Reviewing a minibinder for NAD(P)H-dependent oxidoreductase subunit E

The surface this binder covers is a mostly helical patch of NAD(P)H-dependent oxidoreductase subunit E from Eubacteriales, where leucines and tyrosines lie among basic side chains. The binder is a helical minibinder of 63 residues. All structures and effects described here come from prediction rather than measurement, and real binding may differ.

The target sequence, possibly one domain of the protein, is: MDQNTLHERFAEAAEYYAGRKGSRPTLEQEDTVALLRETQEIYGHIPPQALETISVCTGYKVPLLEKLIRLYPSLKLGAAAHEIVVCSGGRCGAKNAALMDRLKKGLAQLPEGTAVLRTQNCFKQCGKGPNIQVDGTLWNGCDAAAVDRILEMLRPKKG

The starting binder is: MSIEEEFEEAEDFEDAIIFLKWALDRYEKLVKSGESEEEIEEFRKELIEMIKEFKEKAKELLN

Backbone model:
């Protein structure tokens, strides 16, 4: 089964559970665990980059989801080589939504475990936004081209 | 301590409460479902560690 088929299965599962959450702030525990288990069945483990989508679908923050996975010894969170953090504060949020989407799409085309994508409120530099942090290094004034450069920088080298 | 830092700590505490609620619910389900004694004992050990983590977080907030 190729990567696109796996991603389609994951997107279908995520959409299903987002529907079960409805207008509530968070998805029920049993359904959240079911989504996590299905994600692992699709990929062989839970990819760190899947956690952002699961967070949106379930209403739980990514750090909390990581802790919840530890409650279940049968669930295995994959390791990520890099960390990308996008500012989600009010002044930056609307501009960052498109960049977040571009990051998610680009990371889906890279090897599993390349990077974890997270959000954080204020980076204390919202006036210089959109702000993206890569492995602790802050990028100000990001646009689509900046996202593409970040993704290219993260590509694994192959000889 | 800035107002932003206070909000972040409060959100962390609410997340810790959610986490503890989940852990307790899972333990209750493991006992009710008749899971093996080994699985229940392993989860009890994990639950004890979670309570220790929660205690440390609460101490930080009470300062």
């Amino acid at each position: 089964m190729d990567q696109n088929t796996l991603h389609e299965r994951f997107a279908e599962a995520a959409e299903y559970y987002a529907g079960r959450k409805g207008s509530r702030p968070t998805l029920e525990q049993e359904d959240t665990v079911a989504l996590l288990r299905e994600t692992q069945e699709i990929y062989g483990h839970i990819p760190p980059q899947a956690l952002e989508t699961i967070s949106v679908c379930t209403g739980y923050k990514v750090p909390l989801l990581e802790k919840l996975i530890r409650l279940y010894p049968s669930l295995k969170l994959g390791a990520a080589a890099h960390e990308i953090v996008v500012c989600s504060g009010g002044r930056c949020g609307a501009k960052n939504a498109a960049l977040m989407d571009r990051l998610k799409k680009g990371l889906a085309q890279l090897p599993e475990g390349t990077a974890v994508l997270r959000t954080q409120n204020c980076f204390k530099q919202c006036g210089k936004g959109p702000n993206i942090q890569v492995d602790g290094t802050l990028w100000n004034g990001c646009d689509a081209a900046a996202v593409d450069r970040i993704l290219e920088m993260l590509r694994p080298k192959k000889g | 301590m800035s107002i932003e830092e206070e909000f972040e700590e409060a959100e962390d505490f609410e997340d810790a409460i959610i986490f503890l609620k989940w852990a307790l619910d899972r333990y209750e389900k493991l006992v009710k479902s008749g899971e093996s004694e080994e699985e229940i004992e392993e989860f009890r050990k994990e639950l004890i560690e979670m309570i220790k983590e929660f205690k440390e977080k609460a101490k930080e907030l009470l300062n």

At the start, the binder's second helix supplies most of the interface. Its Ile18, Phe19, Trp22 and Ala23 cover the target's Tyr60, Leu64, Leu68 and Leu71, while its Glu11 and Asp15 pair with target Lys61. Every replacement is made in the binder, on the running best.

In this binder, Glu6 to Asp, Ala10 to Leu and Trp22 to Phe together boost predicted binding. Positions 6 and 10, in the first helix and the following loop, previously had no lasting contact. Now Asp6 forms salt bridges with target Lys67 and Arg70, and Leu10 rests against target Leu64 and Lys67. Phe22 keeps the tryptophan's contacts with target Gln29, Tyr60 and Leu68 but gives up Thr32 and Val33. The added charge pairing and nonpolar cover plausibly explain the gain, though no replacement is isolated. All three carry forward.

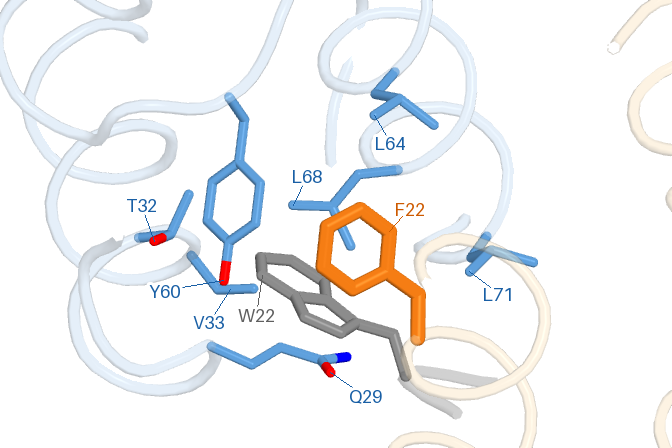
Trp22 to Phe near target Gln29, Tyr60 and Leu68, with the old side chain gray, the new one orange and target residues blue. Each close-up shows one of several predicted models, with close polar atoms joined by dashes; only those that persist from model to model count as bonds in the text.

For the Glu5 to Arg variant, the predicted result is parity with the running best. Neither side chain engages the target from this first-helix position, which probably explains why reversing the charge matters so little. Glu5 stays.

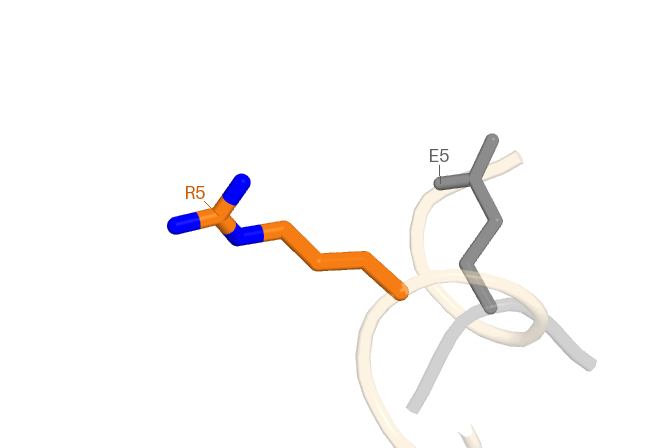
Glu5 to Arg, with no target residue near enough to draw.

Modelled binding under Glu39 to Gln and Phe43 to Ala is impaired. In the third helix, Glu39 only grazed target Pro73, but Phe43 lay against target Leu71, and neither new residue reaches the target. Binder Ile3 also leaves Leu71, and Asp6 loses target Lys67. Stripping nonpolar cover from Leu71 is the likelier cause, despite a new contact there from binder Glu46.

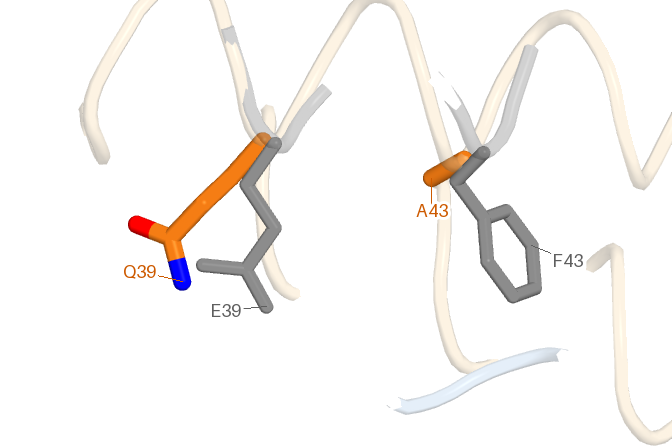
Phe43 to Ala and Glu39 to Gln, with the old binder laid onto the new pose and no target residue near enough to draw.

The variant with Phe22 to Leu and Lys29 to His is predicted to perform worse than the running best. Phe22 sat against target Gln29, Tyr60 and Leu68, while Lys29 merely brushed target Glu30. The variant cannot be placed reliably on the target, so there are no new contacts to explain the loss.

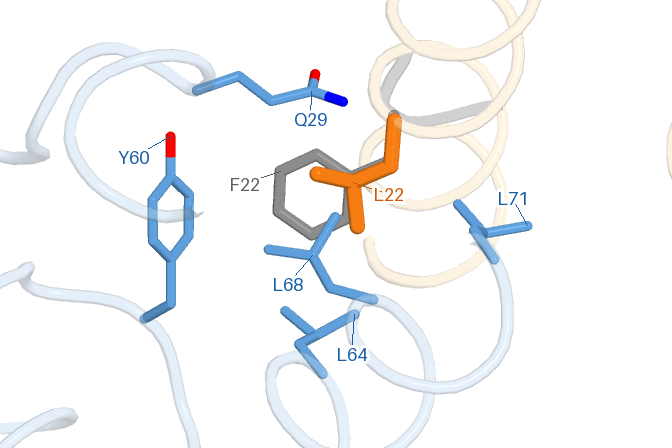
Phe22 to Leu, laid onto the earlier design's pose near target Gln29, Tyr60 and Leu68.

If I had to sum up the prediction for Phe7 to Leu in a word, it would be better. Neither residue at this first-helix position holds a contact with the target, so the interface offers no explanation. An effect on the binder's own helix packing is possible. Leu7 carries forward.

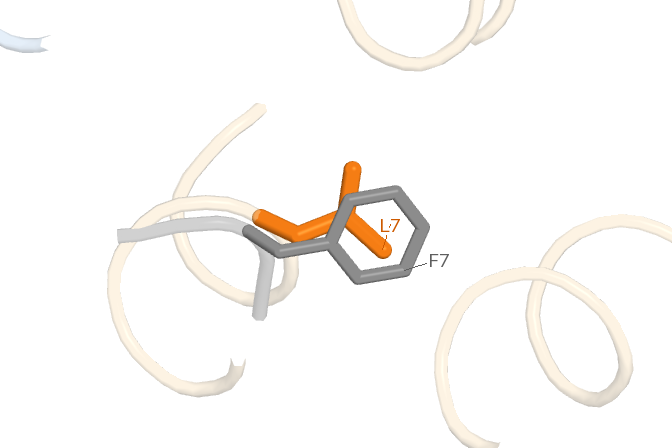
Phe7 to Leu, with no target residue close enough to show.

Asp25 to Arg reduces predicted binding. Both side chains lean on target Gln29 from the second helix, but the pose shifts. Binder Asp6 loses its salt bridges to target Lys67 and Arg70, which probably outweighs a new contact between binder Met50 and target Leu71. Asp25 stays.

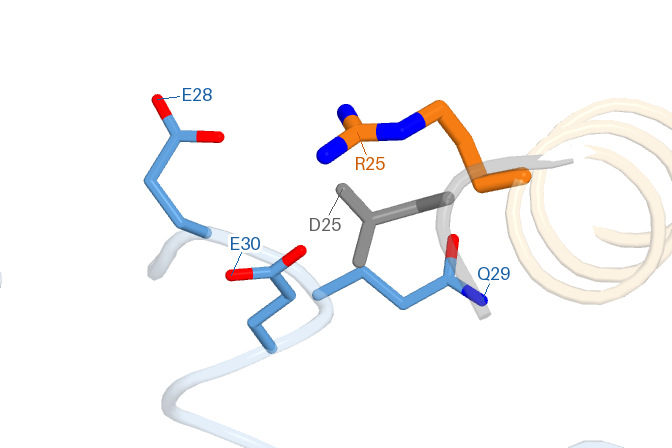
Asp25 to Arg beside target Glu28, Gln29 and Glu30.

For Leu10 to Met with Phe22 to His, the computed result is a loss relative to the running best. Met10 keeps target Lys67 but lets go of Leu64. His22 retains the ring's neighbors and adds hydrogen bonds to target Tyr60 and Tyr72, while binder Asp6 loses its salt bridge to Lys67. The new bonds may not repay the cost of burying a polar ring, but the two replacements cannot be separated.

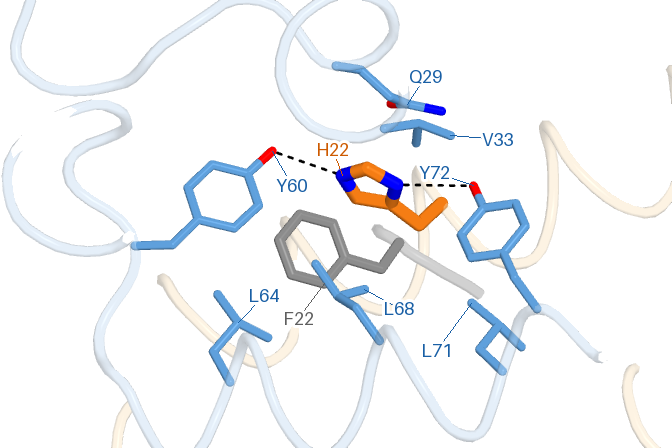
Phe22 to His among target Gln29, Tyr60, Leu68 and Tyr72.

Predicted binding under Met1 to Gln and Glu46 to Gln is improved. Met1 only skimmed target Arg70, whereas Gln1 makes a hydrogen bond to it involving the backbone. Position 46, in the third helix, holds no contact before or after. Binder Phe19 gains target Leu64 and Leu68, and Phe22 gains Thr32 while losing its backbone hydrogen bond to Gln29. The new terminal bond and closer seating of the rings may both help. Both replacements carry forward.

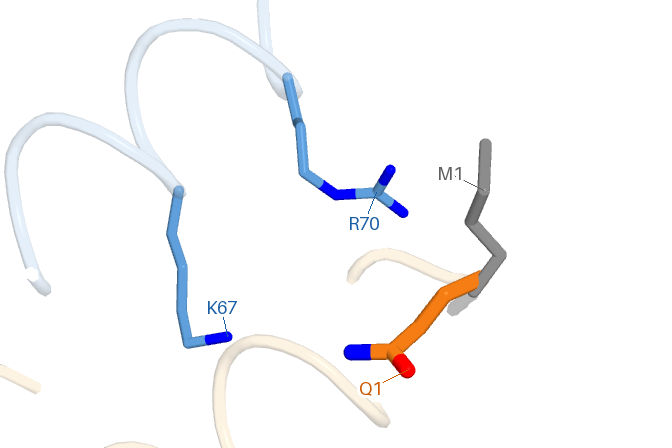
Met1 to Gln near target Lys67 and Arg70.

The variant with Ile18 to Met and Asp25 to Glu is expected to perform worse than the running best. Met18 touches target Tyr60 and Leu64 just as isoleucine did, and the longer Glu25 reaches further onto target Gln29. However, binder Phe19 loses target Leu68 and Phe22 loses Thr32. Other contacts form, so poorer seating of the rings is only a tentative explanation.

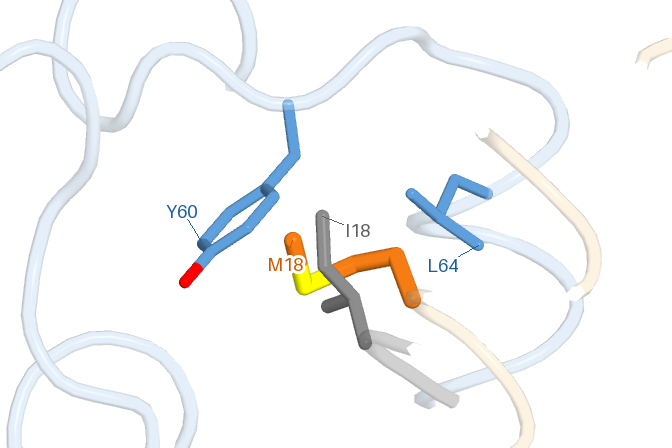
Ile18 to Met against target Tyr60 and Leu64.

In a word, the prediction for Glu37 to Lys with Met50 to Leu is better. Both sit in the third helix and hold no contact with the target before or after, so contacts do not account for the gain. The binder's overall charge or internal packing might. Both carry forward.

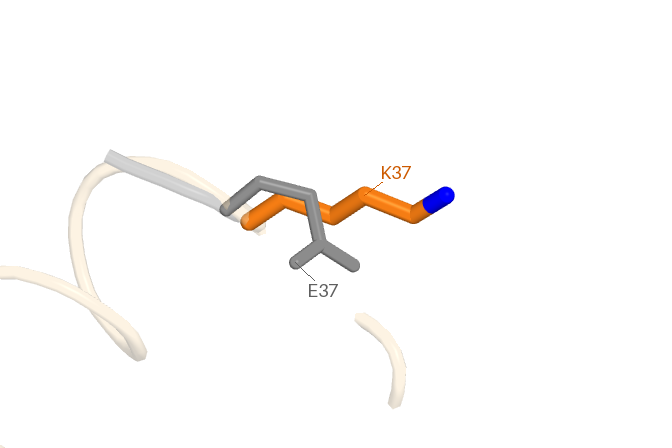
Glu37 to Lys, with no target residue within drawing distance.

Phe22 to Trp with Lys29 to Glu reduces modelled binding. Tryptophan keeps the phenylalanine's partners, reaches target Tyr72 and restores the backbone hydrogen bond to Gln29. The previously unengaged position 29 also hydrogen bonds to Tyr72. Meanwhile binder Arg26 leaves target Pro73 and Phe43 leaves Leu71, suggesting that the local additions come at their neighbors' expense.

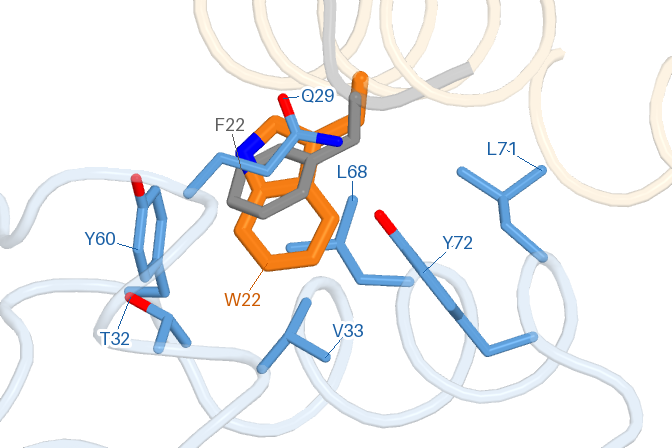
Phe22 to Trp among target Gln29, Val33, Tyr60, Leu68 and Tyr72.

For Glu9 to Met, Leu10 to Arg and Ala23 to Val, the predicted result is a large loss. Met9 cannot replace the glutamate's salt bridge to target Lys67, and Arg10 abandons the leucine's place against Leu64 and Lys67. Val23 still touches target Leu71. Binder Gln1, Ile3 and Asp6 lose contacts too. Removing an acid and adding a base beside Lys67 probably loosens this whole end of the binder.

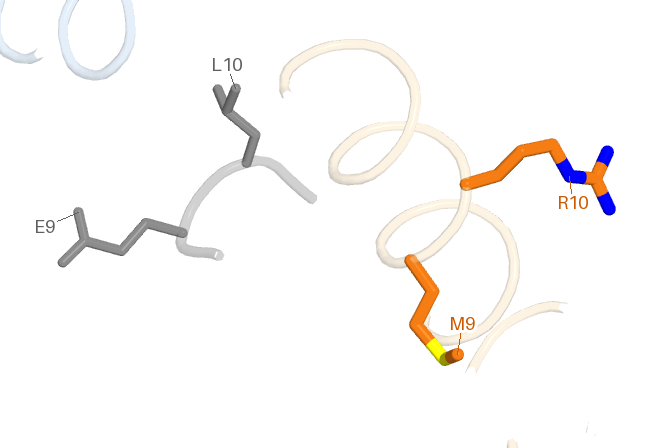
Leu10 to Arg and Glu9 to Met, with the old binder laid onto the new pose and no target residue near enough to draw.

Computed binding under Phe22 to Leu and Lys29 to Glu is impaired. Leu22 keeps target Gln29, Tyr60 and Leu68 but falls short of Thr32 and Val33, and binder Phe19 slips off Leu64 and Leu68. Glu29 again hydrogen bonds to target Tyr72. Leucine may fill this site too poorly, although both variants containing it also alter position 29.

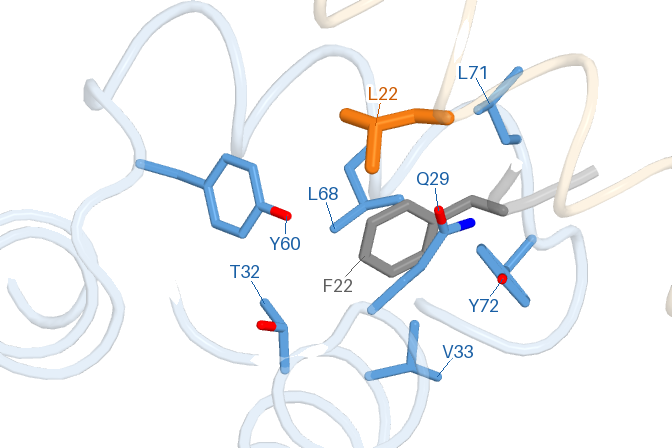
Phe22 to Leu near target Gln29, Thr32, Val33, Tyr60 and Leu68.

The variant with Asp15 to Thr and Phe19 to Leu is predicted to perform far worse than the running best. Thr15 stays against target Leu64 but loses the salt bridge to Lys61, which binder Glu11 picks up. Leu19 retains target Lys67 and Leu68 without reaching Leu64 or Leu71, and binder Gln1, Ile3 and Asp6 lose contacts. The phenyl ring's breadth seems important, though the lost acid may share the blame.

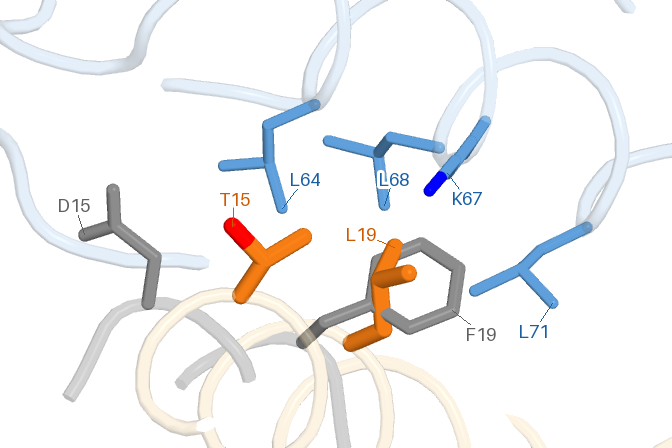
Phe19 to Leu and Asp15 to Thr near target Leu64, Lys67, Leu68 and Leu71, with the old binder laid onto the new pose.

Summed up briefly, the prediction for Asp6 to Asn with Phe19 to Asn is much worse. Neutral Asn6 loses target Lys67 and Arg70 entirely, and small, polar Asn19 keeps only Lys67, leaving the leucines the ring covered. The pose shifts, and binder Glu9 loses its salt bridge as well. Charge pairing and nonpolar cover disappear together, and either could be costly.

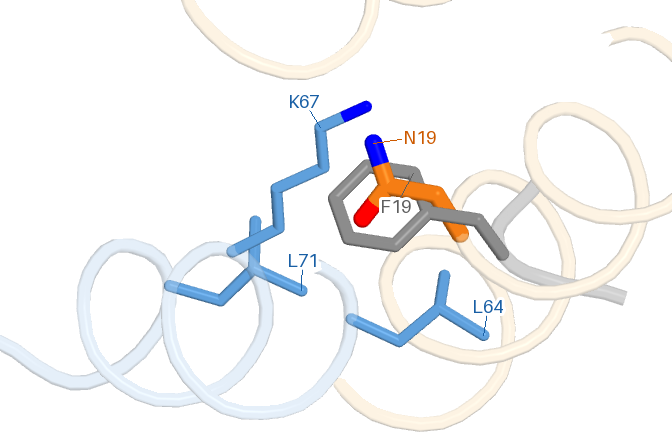
Phe19 to Asn near target Leu64, Lys67 and Leu71, with the old binder laid onto the new pose.

Arg26 to Tyr with Lys29 to Asn leaves predicted binding about the same. Tyr26 lies against target Tyr72 and Pro73 as the arginine did, and position 29 remains unengaged. This edge appears to use side-chain bulk more than positive charge. Neither replacement is kept.

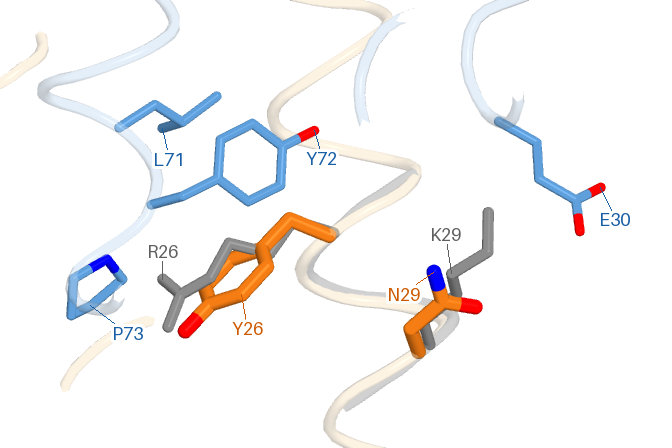
Arg26 to Tyr and Lys29 to Asn near target Glu30, Leu71, Tyr72 and Pro73.

For Lys21 to Gln with Lys29 to Glu, the modelled result is a loss relative to the running best. Gln21 preserves the backbone hydrogen bond to target Gln29, and Glu29 gains a salt bridge to target Arg37, so the contacts do not explain the decline. Every variant with Glu29 fares worse, perhaps because target Glu30 is nearby, but it is never tested alone.

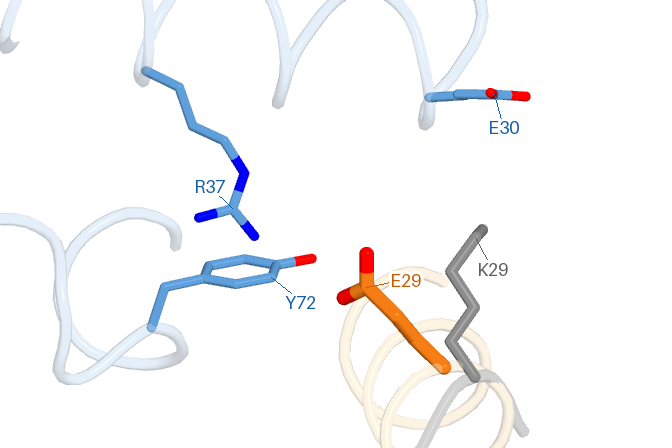
Lys29 to Glu near target Glu30, Arg37 and Tyr72.

The best design overall combines Met1 to Gln, Glu6 to Asp, Phe7 to Leu, Ala10 to Leu, Trp22 to Phe, Glu37 to Lys, Glu46 to Gln and Met50 to Leu. It is predicted to bind far better than the starting binder, with a confidently modelled interface.

Its sequence is: QSIEEDLEELEDFEDAIIFLKFALDRYEKLVKSGESKEEIEEFRKQLIELIKEFKEKAKELLN

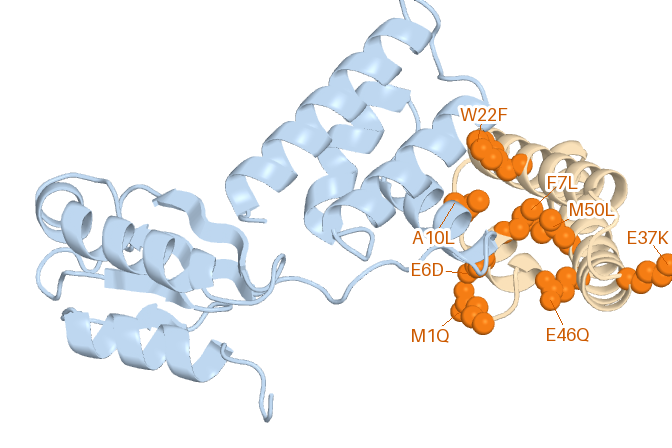
The final complex, with the target pale blue, the binder pale orange and side chains that differ from the start as orange spheres.

The predictions favor a nonpolar center bordered by acids. In the center, binder Phe19 spans target Leu64, Lys67, Leu68 and Leu71, and Phe22 fits among Gln29, Thr32, Val33, Tyr60 and Leu68. Binder Leu10 and Ile18 complete the cover of Leu64, while Ile3, Ala23 and Phe43 surround Leu71. Along the border, binder Asp6 and Glu9 meet target Lys67, Asp6 also meets Arg70, and Asp12 and Asp15 meet Lys61. Position 26 accepts a long or aromatic side chain against target Tyr72 and Pro73.

The predictions disfavor shrinking the rings at binder positions 19, 22 and 43, enlarging the one at 22, neutralizing the border acids, arginine at 10 or 25, and glutamate at 29. Most of these warnings rest on combined replacements, so individual blame is uncertain. Extra hydrogen bonds do not reliably improve the predictions, whereas changes away from the interface sometimes do.